Side-chain substitutions in a minibinder against a PadR family transcriptional regulator

The target was a PadR family transcriptional regulator, used with this sequence: MGKHLKRLEKLNTTECLWVYVLKILSDGPSHAYVLRERIENEYGFKPGTVTAYKVLYDLQSLGLVTKKREGMKRIYEITDKGRKDLEKAIAFYEKLAQMLGKTSNTFKAPLEA

The starting design was a 91-residue minibinder: KPEIALKTMELFHKLASKIIKRVLKRRGIDSDETYYIIMDDVMNALFEEYDFDMDEDAEDSEEEVKEAVKVMRKIAKKMLMEHLGVKDVDI

Here is the predicted structure of the unmutated complex.
Amino acid sequence: MGKHLKRLEKLNTTECLWVYVLKILSDGPSHAYVLRERIENEYGFKPGTVTAYKVLYDLQSLGLVTKKREGMKRIYEITDKGRKDLEKAIAFYEKLAQMLGKTSNTFKAPLEA
Amino acid sequence: KPEIALKTMELFHKLASKIIKRVLKRRGIDSDETYYIIMDDVMNALFEEYDFDMDEDAEDSEEEVKEAVKVMRKIAKKMLMEHLGVKDVDI
């Protein structure tokens, strides 16, 4: 895979990890330690451990995720605000793909203008 | 709230992992779940203590790293004591 395509992929996976964390949590509450494996299994990339913890902490600080205890375990849950932001992120990707995929422009630049 | 580099936080994770694993092994606790529960609390506490710079090129001074390691060790000890239900633990 060419260097530019690898960069595009990285920008939209590991460097945009918060979307994938919210998506997984939208399916149900989860523990932090299983998220890296779930992301790898469902989306085909594996985030760094510290990065995953940082993303969870940031999402909680922004009110997109809450944490609570069940016994000694910390469980993360998506909030209504998090669901709205996830929907916006998905809509962004859908719109971008639609805009880039349009075939409506038949104009060709003049040769030797 | 003091800021630390990504490299220093990665060092914290490595050191905390060694501390937790050593203490659990000494106590005959062979549980990945117990390890991850304690590690989750340690990492969350560290993010409460430090702002975190994602710049991969950022570095902390030797003095800043030494001070931060002392803070990390105190947090790890506290979480181990809480989860193991003991008044002290040798880390």
């Amino acid at each position: 895979m060419g260097k530019h395509l690898k960069r595009l992929e990285k920008l939209n996976t590991t460097e945009c990890l918060w979307v994938y964390v919210l998506k997984i949590l939208s399916d149900g509450p989860s523990h932090a330690y299983v998220l890296r494996e779930r992301i790898e299994n469902e989306y085909g990339f594996k985030p760094g451990t510290v990065t995953a913890y940082k993303v969870l902490y940031d999402l909680q600080s922004l009110g997109l995720v809450t944490k609570k205890r069940e016994g000694m375990k910390r469980i993360y849950e998506i909030t209504d605000k998090g669901r709205k932001d996830l929907e916006k992120a998905i809509a962004f990707y859908e719109k971008l793909a639609q805009m880039l995929g349009k075939t409506s422009n038949t104009f060709k630049a003049p040769l030797e203008a | 709230k003091p800021e630390i580099a990504l490299k220093t936080m990665e060092l914290f994770h490595k050191l905390a992992s060694k501390i937790i694993k050593r203490v659990l092994k000494r106590r005959g606790i062979d549980s990945d779940e117990t390890y991850y529960i304690i590690m989750d609390d340690v990492m969350n506490a560290l993010f409460e203590e430090y702002d975190f710079d994602m710049d991969e090129d950022a570095e902390d001074s030797e003095e800043e790293v030494k001070e931060a390691v002392k803070v990390m060790r105190k947090i790890a000890k506290k979480m181990l004591m809480e989860h193991l239900g003991v008044k002290d633990v040798d880390i």

The site combined a helical surface, carrying target Tyr33, Thr49, Val50, Tyr53, Lys54 and Tyr57, with strands bearing target Tyr76 and the basic Lys67, Arg69, Lys73 and Arg74. Target Met72 sat in the loop between those strands. The binder laid helix 2 across both regions, while helix 1 covered target Val50 and helix 3 reached target Met72.

All structures and binding outcomes here were computed, and none was measured. Each round was built on the best design so far, called the baseline, and compared with it. Every substitution was in the binder.

1. Glu10→Leu replaced a helix 1 glutamate that rested against target Val50. Predicted binding was essentially unchanged, and the baseline stood. Leucine touched the same valine, so a more hydrophobic side chain seemed to offer nothing beyond what the glutamate's methylenes already supplied.

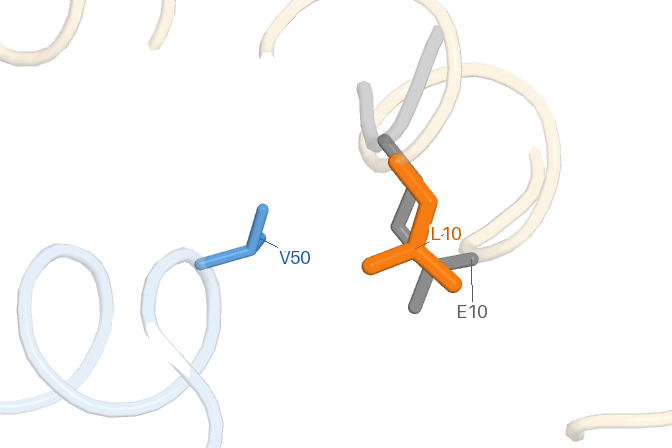
Binder Glu10→Leu beside target Val50, with the old side chain in gray, the new one in orange and the target in blue. Each close-up shows one of several predicted models, with close polar atoms joined by dashes; the text counts only contacts that most of the models share.

2. Phe47→Trp enlarged a helix 2 residue that lay against target Tyr53, Lys54 and Tyr57 and made a backbone hydrogen bond with Tyr57. The variant was predicted to bind more weakly and was dropped. Tryptophan kept Tyr53 and Lys54 but lost Tyr57. Binder His13 and Phe52 also came away from target Val50, and Phe52 from target Lys54, suggesting that the larger ring disturbed the surrounding fit.

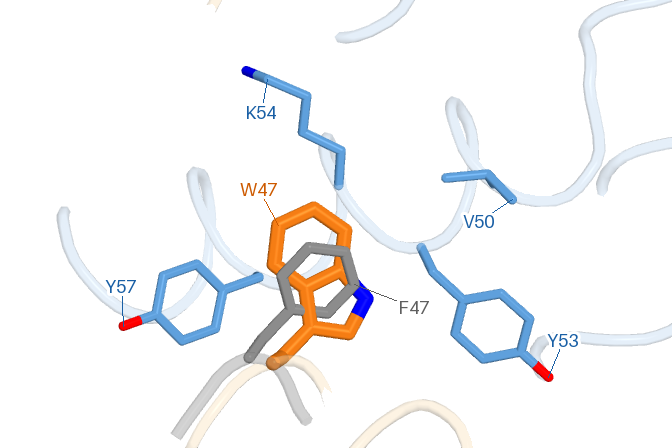
Binder Phe47→Trp with target Val50, Tyr53, Lys54 and Tyr57.

3. Met39→Trp and Glu48→Leu came together in helix 2, where the methionine grazed target Tyr53 and the glutamate leaned on target Tyr57. Predicted binding was far weaker, and neither was kept. The binder could not be placed reliably, so there were no contacts to explain the loss or to divide it between the substitutions.

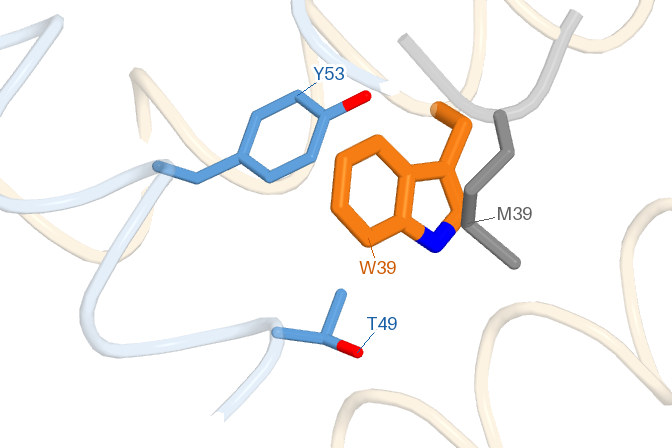
Binder Met39→Trp with target Thr49 and Tyr53.

4. Asn44→Phe removed a helix 2 amide that hydrogen-bonded to target Lys67 and Tyr76 and touched target Arg74. This design was predicted to bind more tightly and became the baseline. The ring settled among target Tyr53, Leu56, Tyr57, Lys67 and Tyr76, and binder Glu48 gained a hydrogen bond to Tyr57. Burying a ring among aromatic and aliphatic groups probably outweighed the lost polar contacts, which included the salt bridge from binder Asp41 to target Arg69.

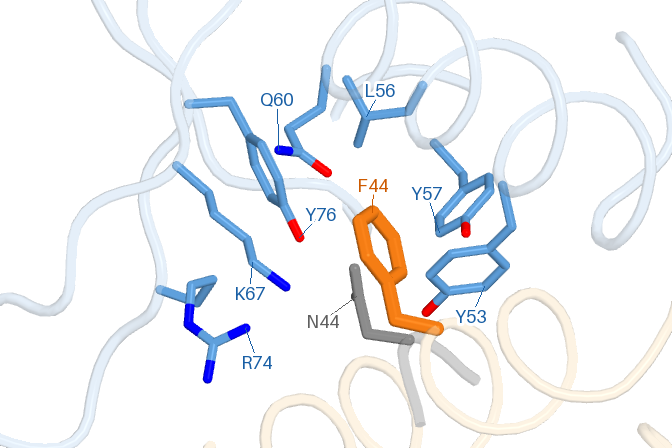
Binder Asn44→Phe among target Tyr53, Leu56, Tyr57, Lys67, Arg74 and Tyr76.

5. Tyr36→Leu and Glu48→Phe altered the helix 2 tyrosine that met target Tyr33 and the glutamate now hydrogen-bonded to target Tyr57. The pair weakened predicted binding and was set aside. Leu36 still reached Tyr33, but Phe48 only brushed Tyr57, and binder Asp40 and Phe44 lost interactions with target Tyr53. This round alone could not separate the effects of the two changes.

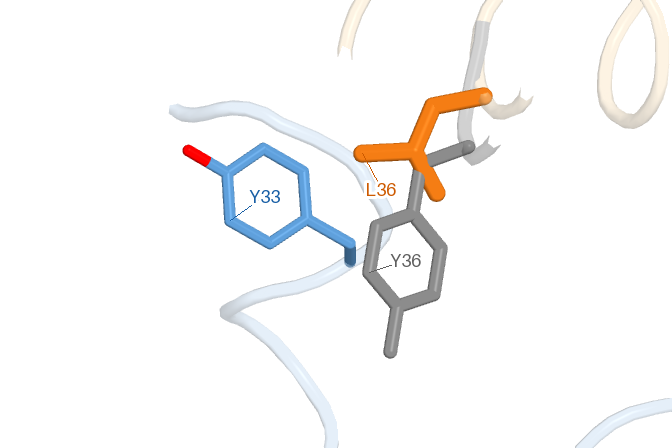
Binder Tyr36→Leu next to target Tyr33.

6. Glu48→Phe was then made alone, again replacing the hydrogen-bond partner of target Tyr57. The design was predicted to bind more weakly, so Glu48 stayed. The ring made only marginal contact with the tyrosine. This position apparently favored a carboxylate that could accept a hydrogen bond over extra hydrophobic surface.

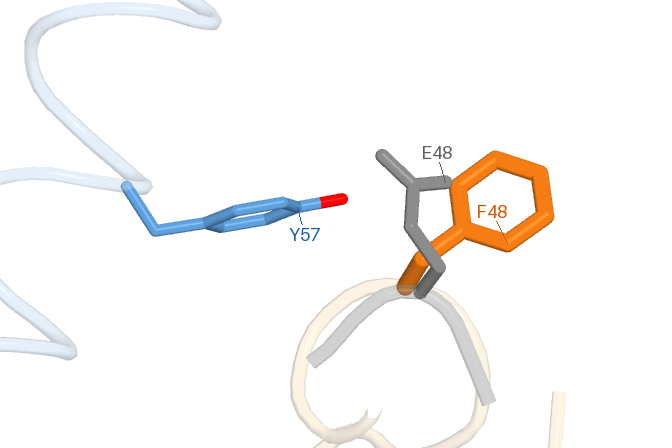
Binder Glu48→Phe next to target Tyr57.

7. Phe12→Leu changed a helix 1 residue with no consistent target contact, and Ile37→Ala trimmed a helix 2 residue lying against target Met72 and Lys73. Predicted binding tightened, and both entered the baseline. Ala37 kept Met72, while binder His13, Thr34 and Met39 picked up target Val50, Met72 and Tyr53, respectively. Losses included the salt bridge from binder Glu33 to target Lys73 and the contact of binder Phe44 with target Tyr53. Alanine may have let helix 2 settle closer, but Leu12 could also have helped by repacking the binder.

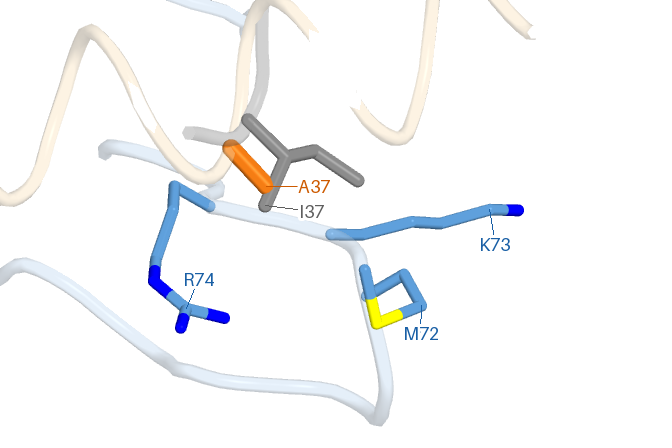
Binder Ile37→Ala with target Met72, Lys73 and Arg74.

8. Tyr36→Ile put a branched aliphatic group in place of the ring that met target Tyr33. Modelled binding weakened, and the tyrosine was retained. Isoleucine still touched Tyr33, but binder Met39 left target Tyr53, and binder Asp40 exchanged its contacts with target Lys67 and Arg74 for a hydrogen bond to Tyr53. The aromatic pairing may have helped position this stretch of helix 2.

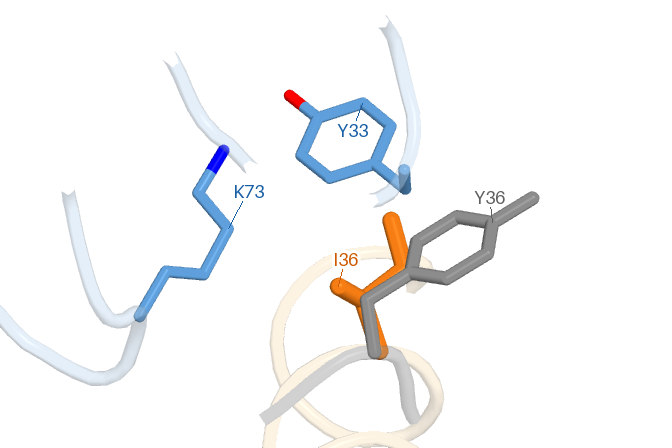
Binder Tyr36→Ile with target Tyr33 and Lys73.

9. Glu10→Gln neutralized the helix 1 side chain beside target Val50. It made no appreciable difference to predicted binding and was not adopted. Glutamine held the same contact, which suggested that the charge mattered little there.

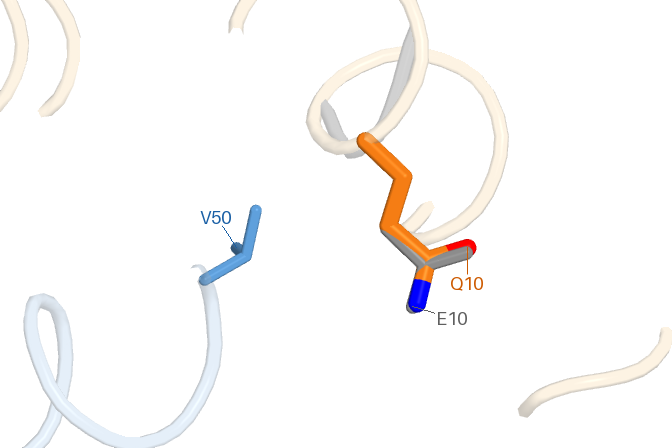
Binder Glu10→Gln beside target Val50.

10. Leu6→Val shortened a helix 1 residue touching target Val50, and Tyr36→Arg replaced the partner of target Tyr33. The result was predicted to bind far more weakly and was discarded. Val6 scarcely reached Val50. Arg36 stayed against Tyr33, but the contacts of binder Met39 and Asp40 shifted as they had with isoleucine. Losing the ring and adding positive charge near a basic surface were plausible causes, although the valine may have contributed.

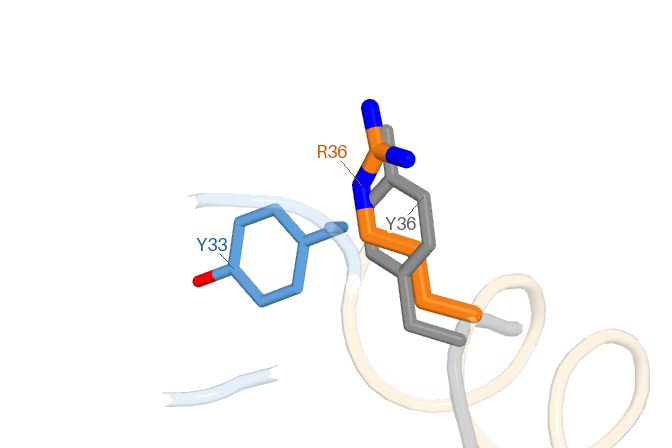
Binder Tyr36→Arg next to target Tyr33.

11. Asp40→Met and Phe47→Arg were combined in helix 2. The aspartate had a salt bridge to target Lys67, a hydrogen bond to target Tyr76 and contacts with target Tyr53 and Arg74, while the phenylalanine lay against target Tyr53, Lys54 and Tyr57. Predicted binding fell sharply, and the baseline stood. Met40 touched only target Ala32 and Tyr53, and Arg47 kept Tyr57 and paired with target Asp58. The new contacts apparently could not replace the polar network and aromatic packing, though neither substitution was isolated.

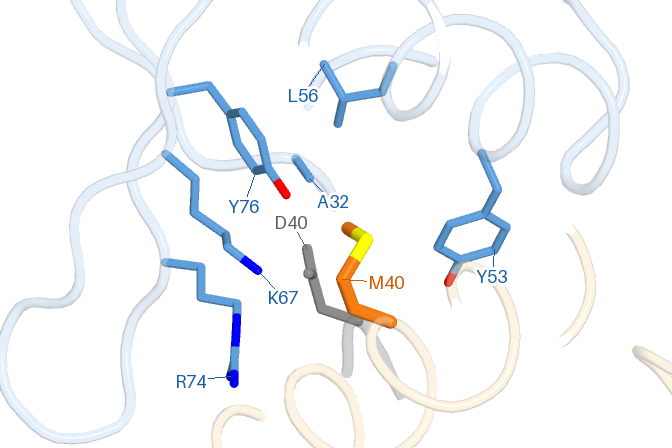
Binder Asp40→Met among target Ala32, Tyr53, Lys67, Arg74 and Tyr76.

12. Asp41→Asn and Glu48→Gln turned two helix 2 acids into amides. The first had formed salt bridges with target Lys67 and Arg74, and the second a hydrogen bond with target Tyr57. This variant was predicted to bind much more weakly, so both acids stayed. Asn41 kept only a hydrogen bond to Arg74, Gln48 touched Tyr57 without bonding, and binder Thr34 and Ala37 left target Met72. Since the shapes hardly changed, losing one or both carboxylates was the likely cause.

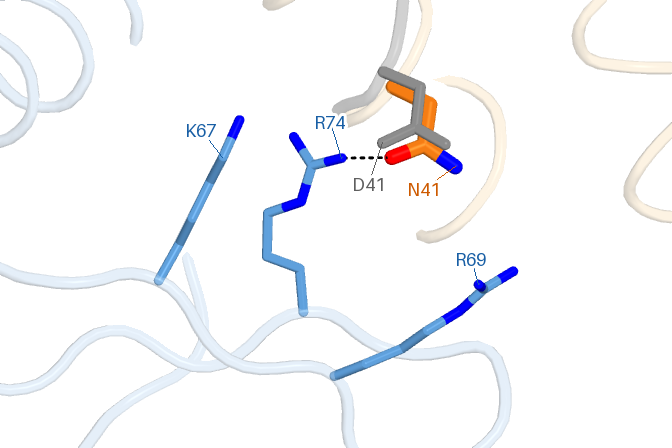
Binder Asp41→Asn with target Lys67, Arg69 and Arg74.

13. Lys1→Ile and Glu56→Val changed two loop residues, the first grazing target Tyr57 and the second forming a salt bridge with target Lys10. Computed binding stayed about level, and neither was carried forward. The new side chains made no lasting contact with the target, so that salt bridge was probably worth little, as is common for exposed ion pairs.

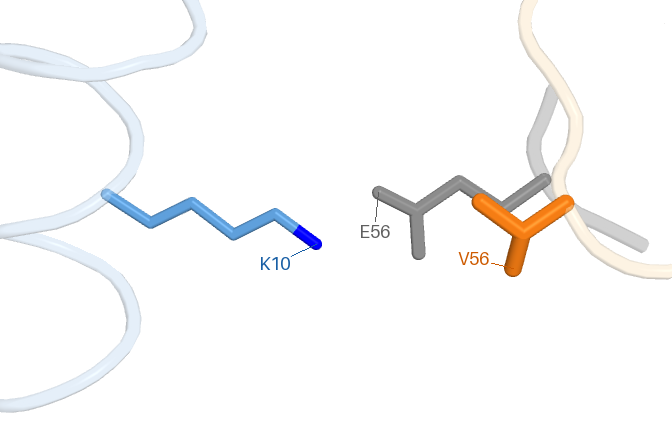
Binder Glu56→Val with target Lys10.

14. Leu6→Met placed a longer, more flexible side chain where helix 1 met target Val50. Predicted binding was much the same, and leucine remained. Methionine left Val50 and only skimmed target Thr51, while binder Ala37 lost target Met72. The leucine's contact therefore seemed dispensable.

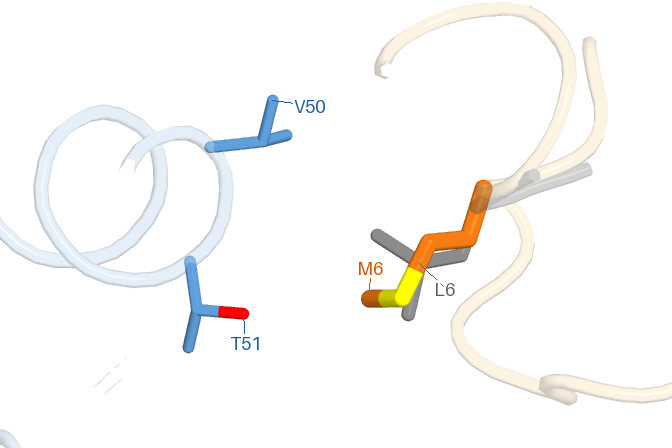
Binder Leu6→Met with target Val50 and Thr51.

15. Ala37→Leu enlarged the residue beside target Met72, and Phe44→Asn removed the ring lying among target Leu56, Tyr57, Lys67 and Tyr76. The design was predicted to bind more weakly and was dropped. Leu37 touched Met72 and target Arg74, but Asn44 made only glancing contacts, and binder Asp41 lost its salt bridge to Lys67. Emptying the pocket was a likely cause given round 4, though the added bulk at position 37 could have shared in it.

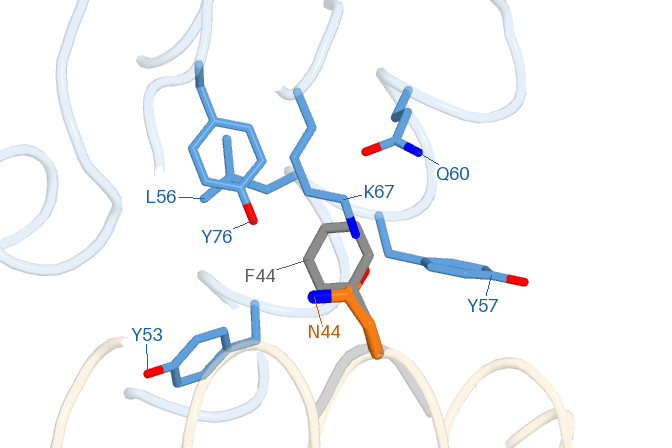
Binder Phe44→Asn among target Tyr53, Leu56, Tyr57, Lys67 and Tyr76.

16. Phe44→Ile exchanged the same ring, with its contacts to target Leu56, Tyr57, Lys67 and Tyr76, for an aliphatic group. Predicted binding weakened, and Phe44 was kept. Isoleucine touched only target Arg74, and binder Asp40 lost its salt bridge to Lys67. Hydrophobicity alone seemed insufficient, with the pocket probably needing the reach and flat face of the ring.

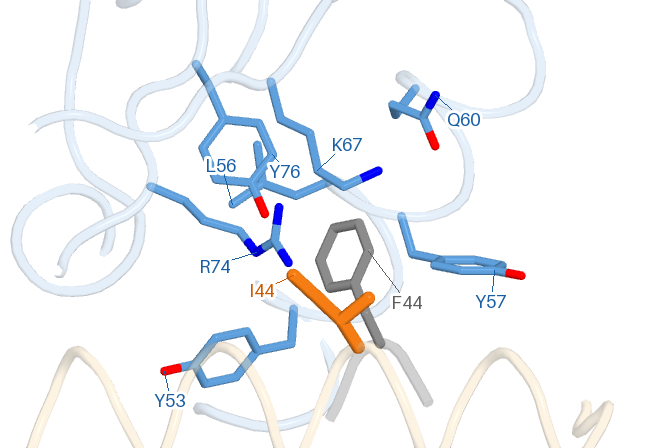
Binder Phe44→Ile among target Leu56, Tyr57, Lys67, Arg74 and Tyr76.

17. Phe52→Trp enlarged a strand residue resting on target Val50 and Lys54. The variant was predicted to bind about as tightly as the baseline, which was left unchanged. Tryptophan kept the same partners, suggesting that there was room for a larger ring but little more for it to grip.

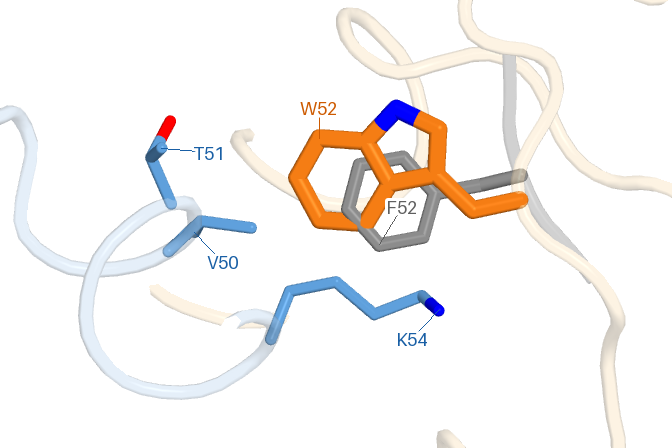
Binder Phe52→Trp with target Val50, Thr51 and Lys54.

18. His83→Asn changed the helix 3 residue that touched target Met72 and hydrogen-bonded to target Arg74. It was predicted to tighten binding and joined the baseline. Asparagine made the same interactions, so the contacts did not explain the gain.

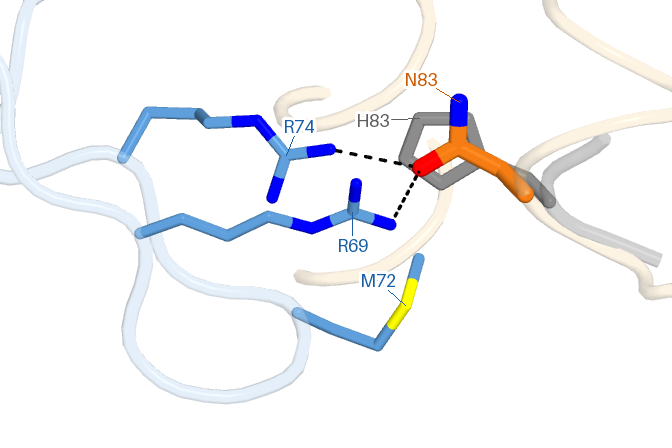
Binder His83→Asn with target Arg69, Met72 and Arg74.

19. Glu10→Gln was repeated on the new baseline, where the glutamate still lay against target Val50. Predicted binding again held steady, and Glu10 stayed. Glutamine preserved that contact, although binder Asp40 lost some packing against target Tyr76. As before, charge at position 10 seemed unimportant.

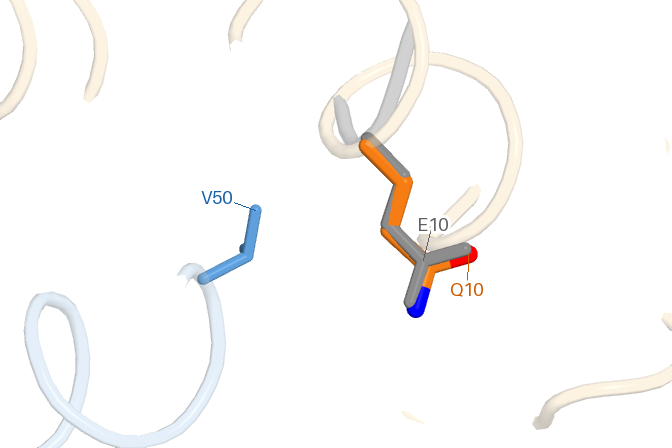
Binder Glu10→Gln next to target Val50.

The best design of the series came from round 18. It carried Phe12→Leu, Ile37→Ala, Asn44→Phe and His83→Asn, and it was predicted to bind far more tightly than the start, with a confidently modelled interface.

Its sequence was: KPEIALKTMELLHKLASKIIKRVLKRRGIDSDETYYAIMDDVMFALFEEYDFDMDEDAEDSEEEVKEAVKVMRKIAKKMLMENLGVKDVDI

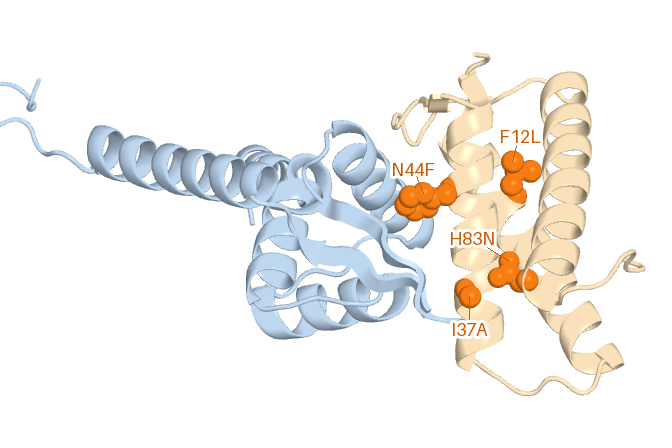
The whole final complex, with the target in pale blue, the binder in pale orange and the side chains that differ from the start as orange spheres.

Against this target, the predictions favored a binder whose helix 2 presented aromatic rings to the tyrosine-rich surface and acids to the basic strands. Phenylalanine was preferred at binder position 44, among target Leu56, Tyr57, Lys67 and Tyr76, and at position 47, against target Tyr53, Lys54 and Tyr57. Binder Tyr36 suited target Tyr33, and binder Glu48 suited hydrogen bonding to target Tyr57. Binder Asp40 and Asp41 were favored opposite target Lys67 and Arg74, as was a small residue at binder position 37 beside target Met72, though that evidence came only from paired substitutions. On helix 3, asparagine was preferred to histidine at position 83.

Binder positions 1, 6, 10, 52 and 56 each tolerated some change with no predicted gain. The predictions argued against replacing the rings at binder positions 36 and 44, enlarging Phe47 to tryptophan, making position 48 hydrophobic, or stripping helix 2 of the carboxylates that faced the target's basic patch.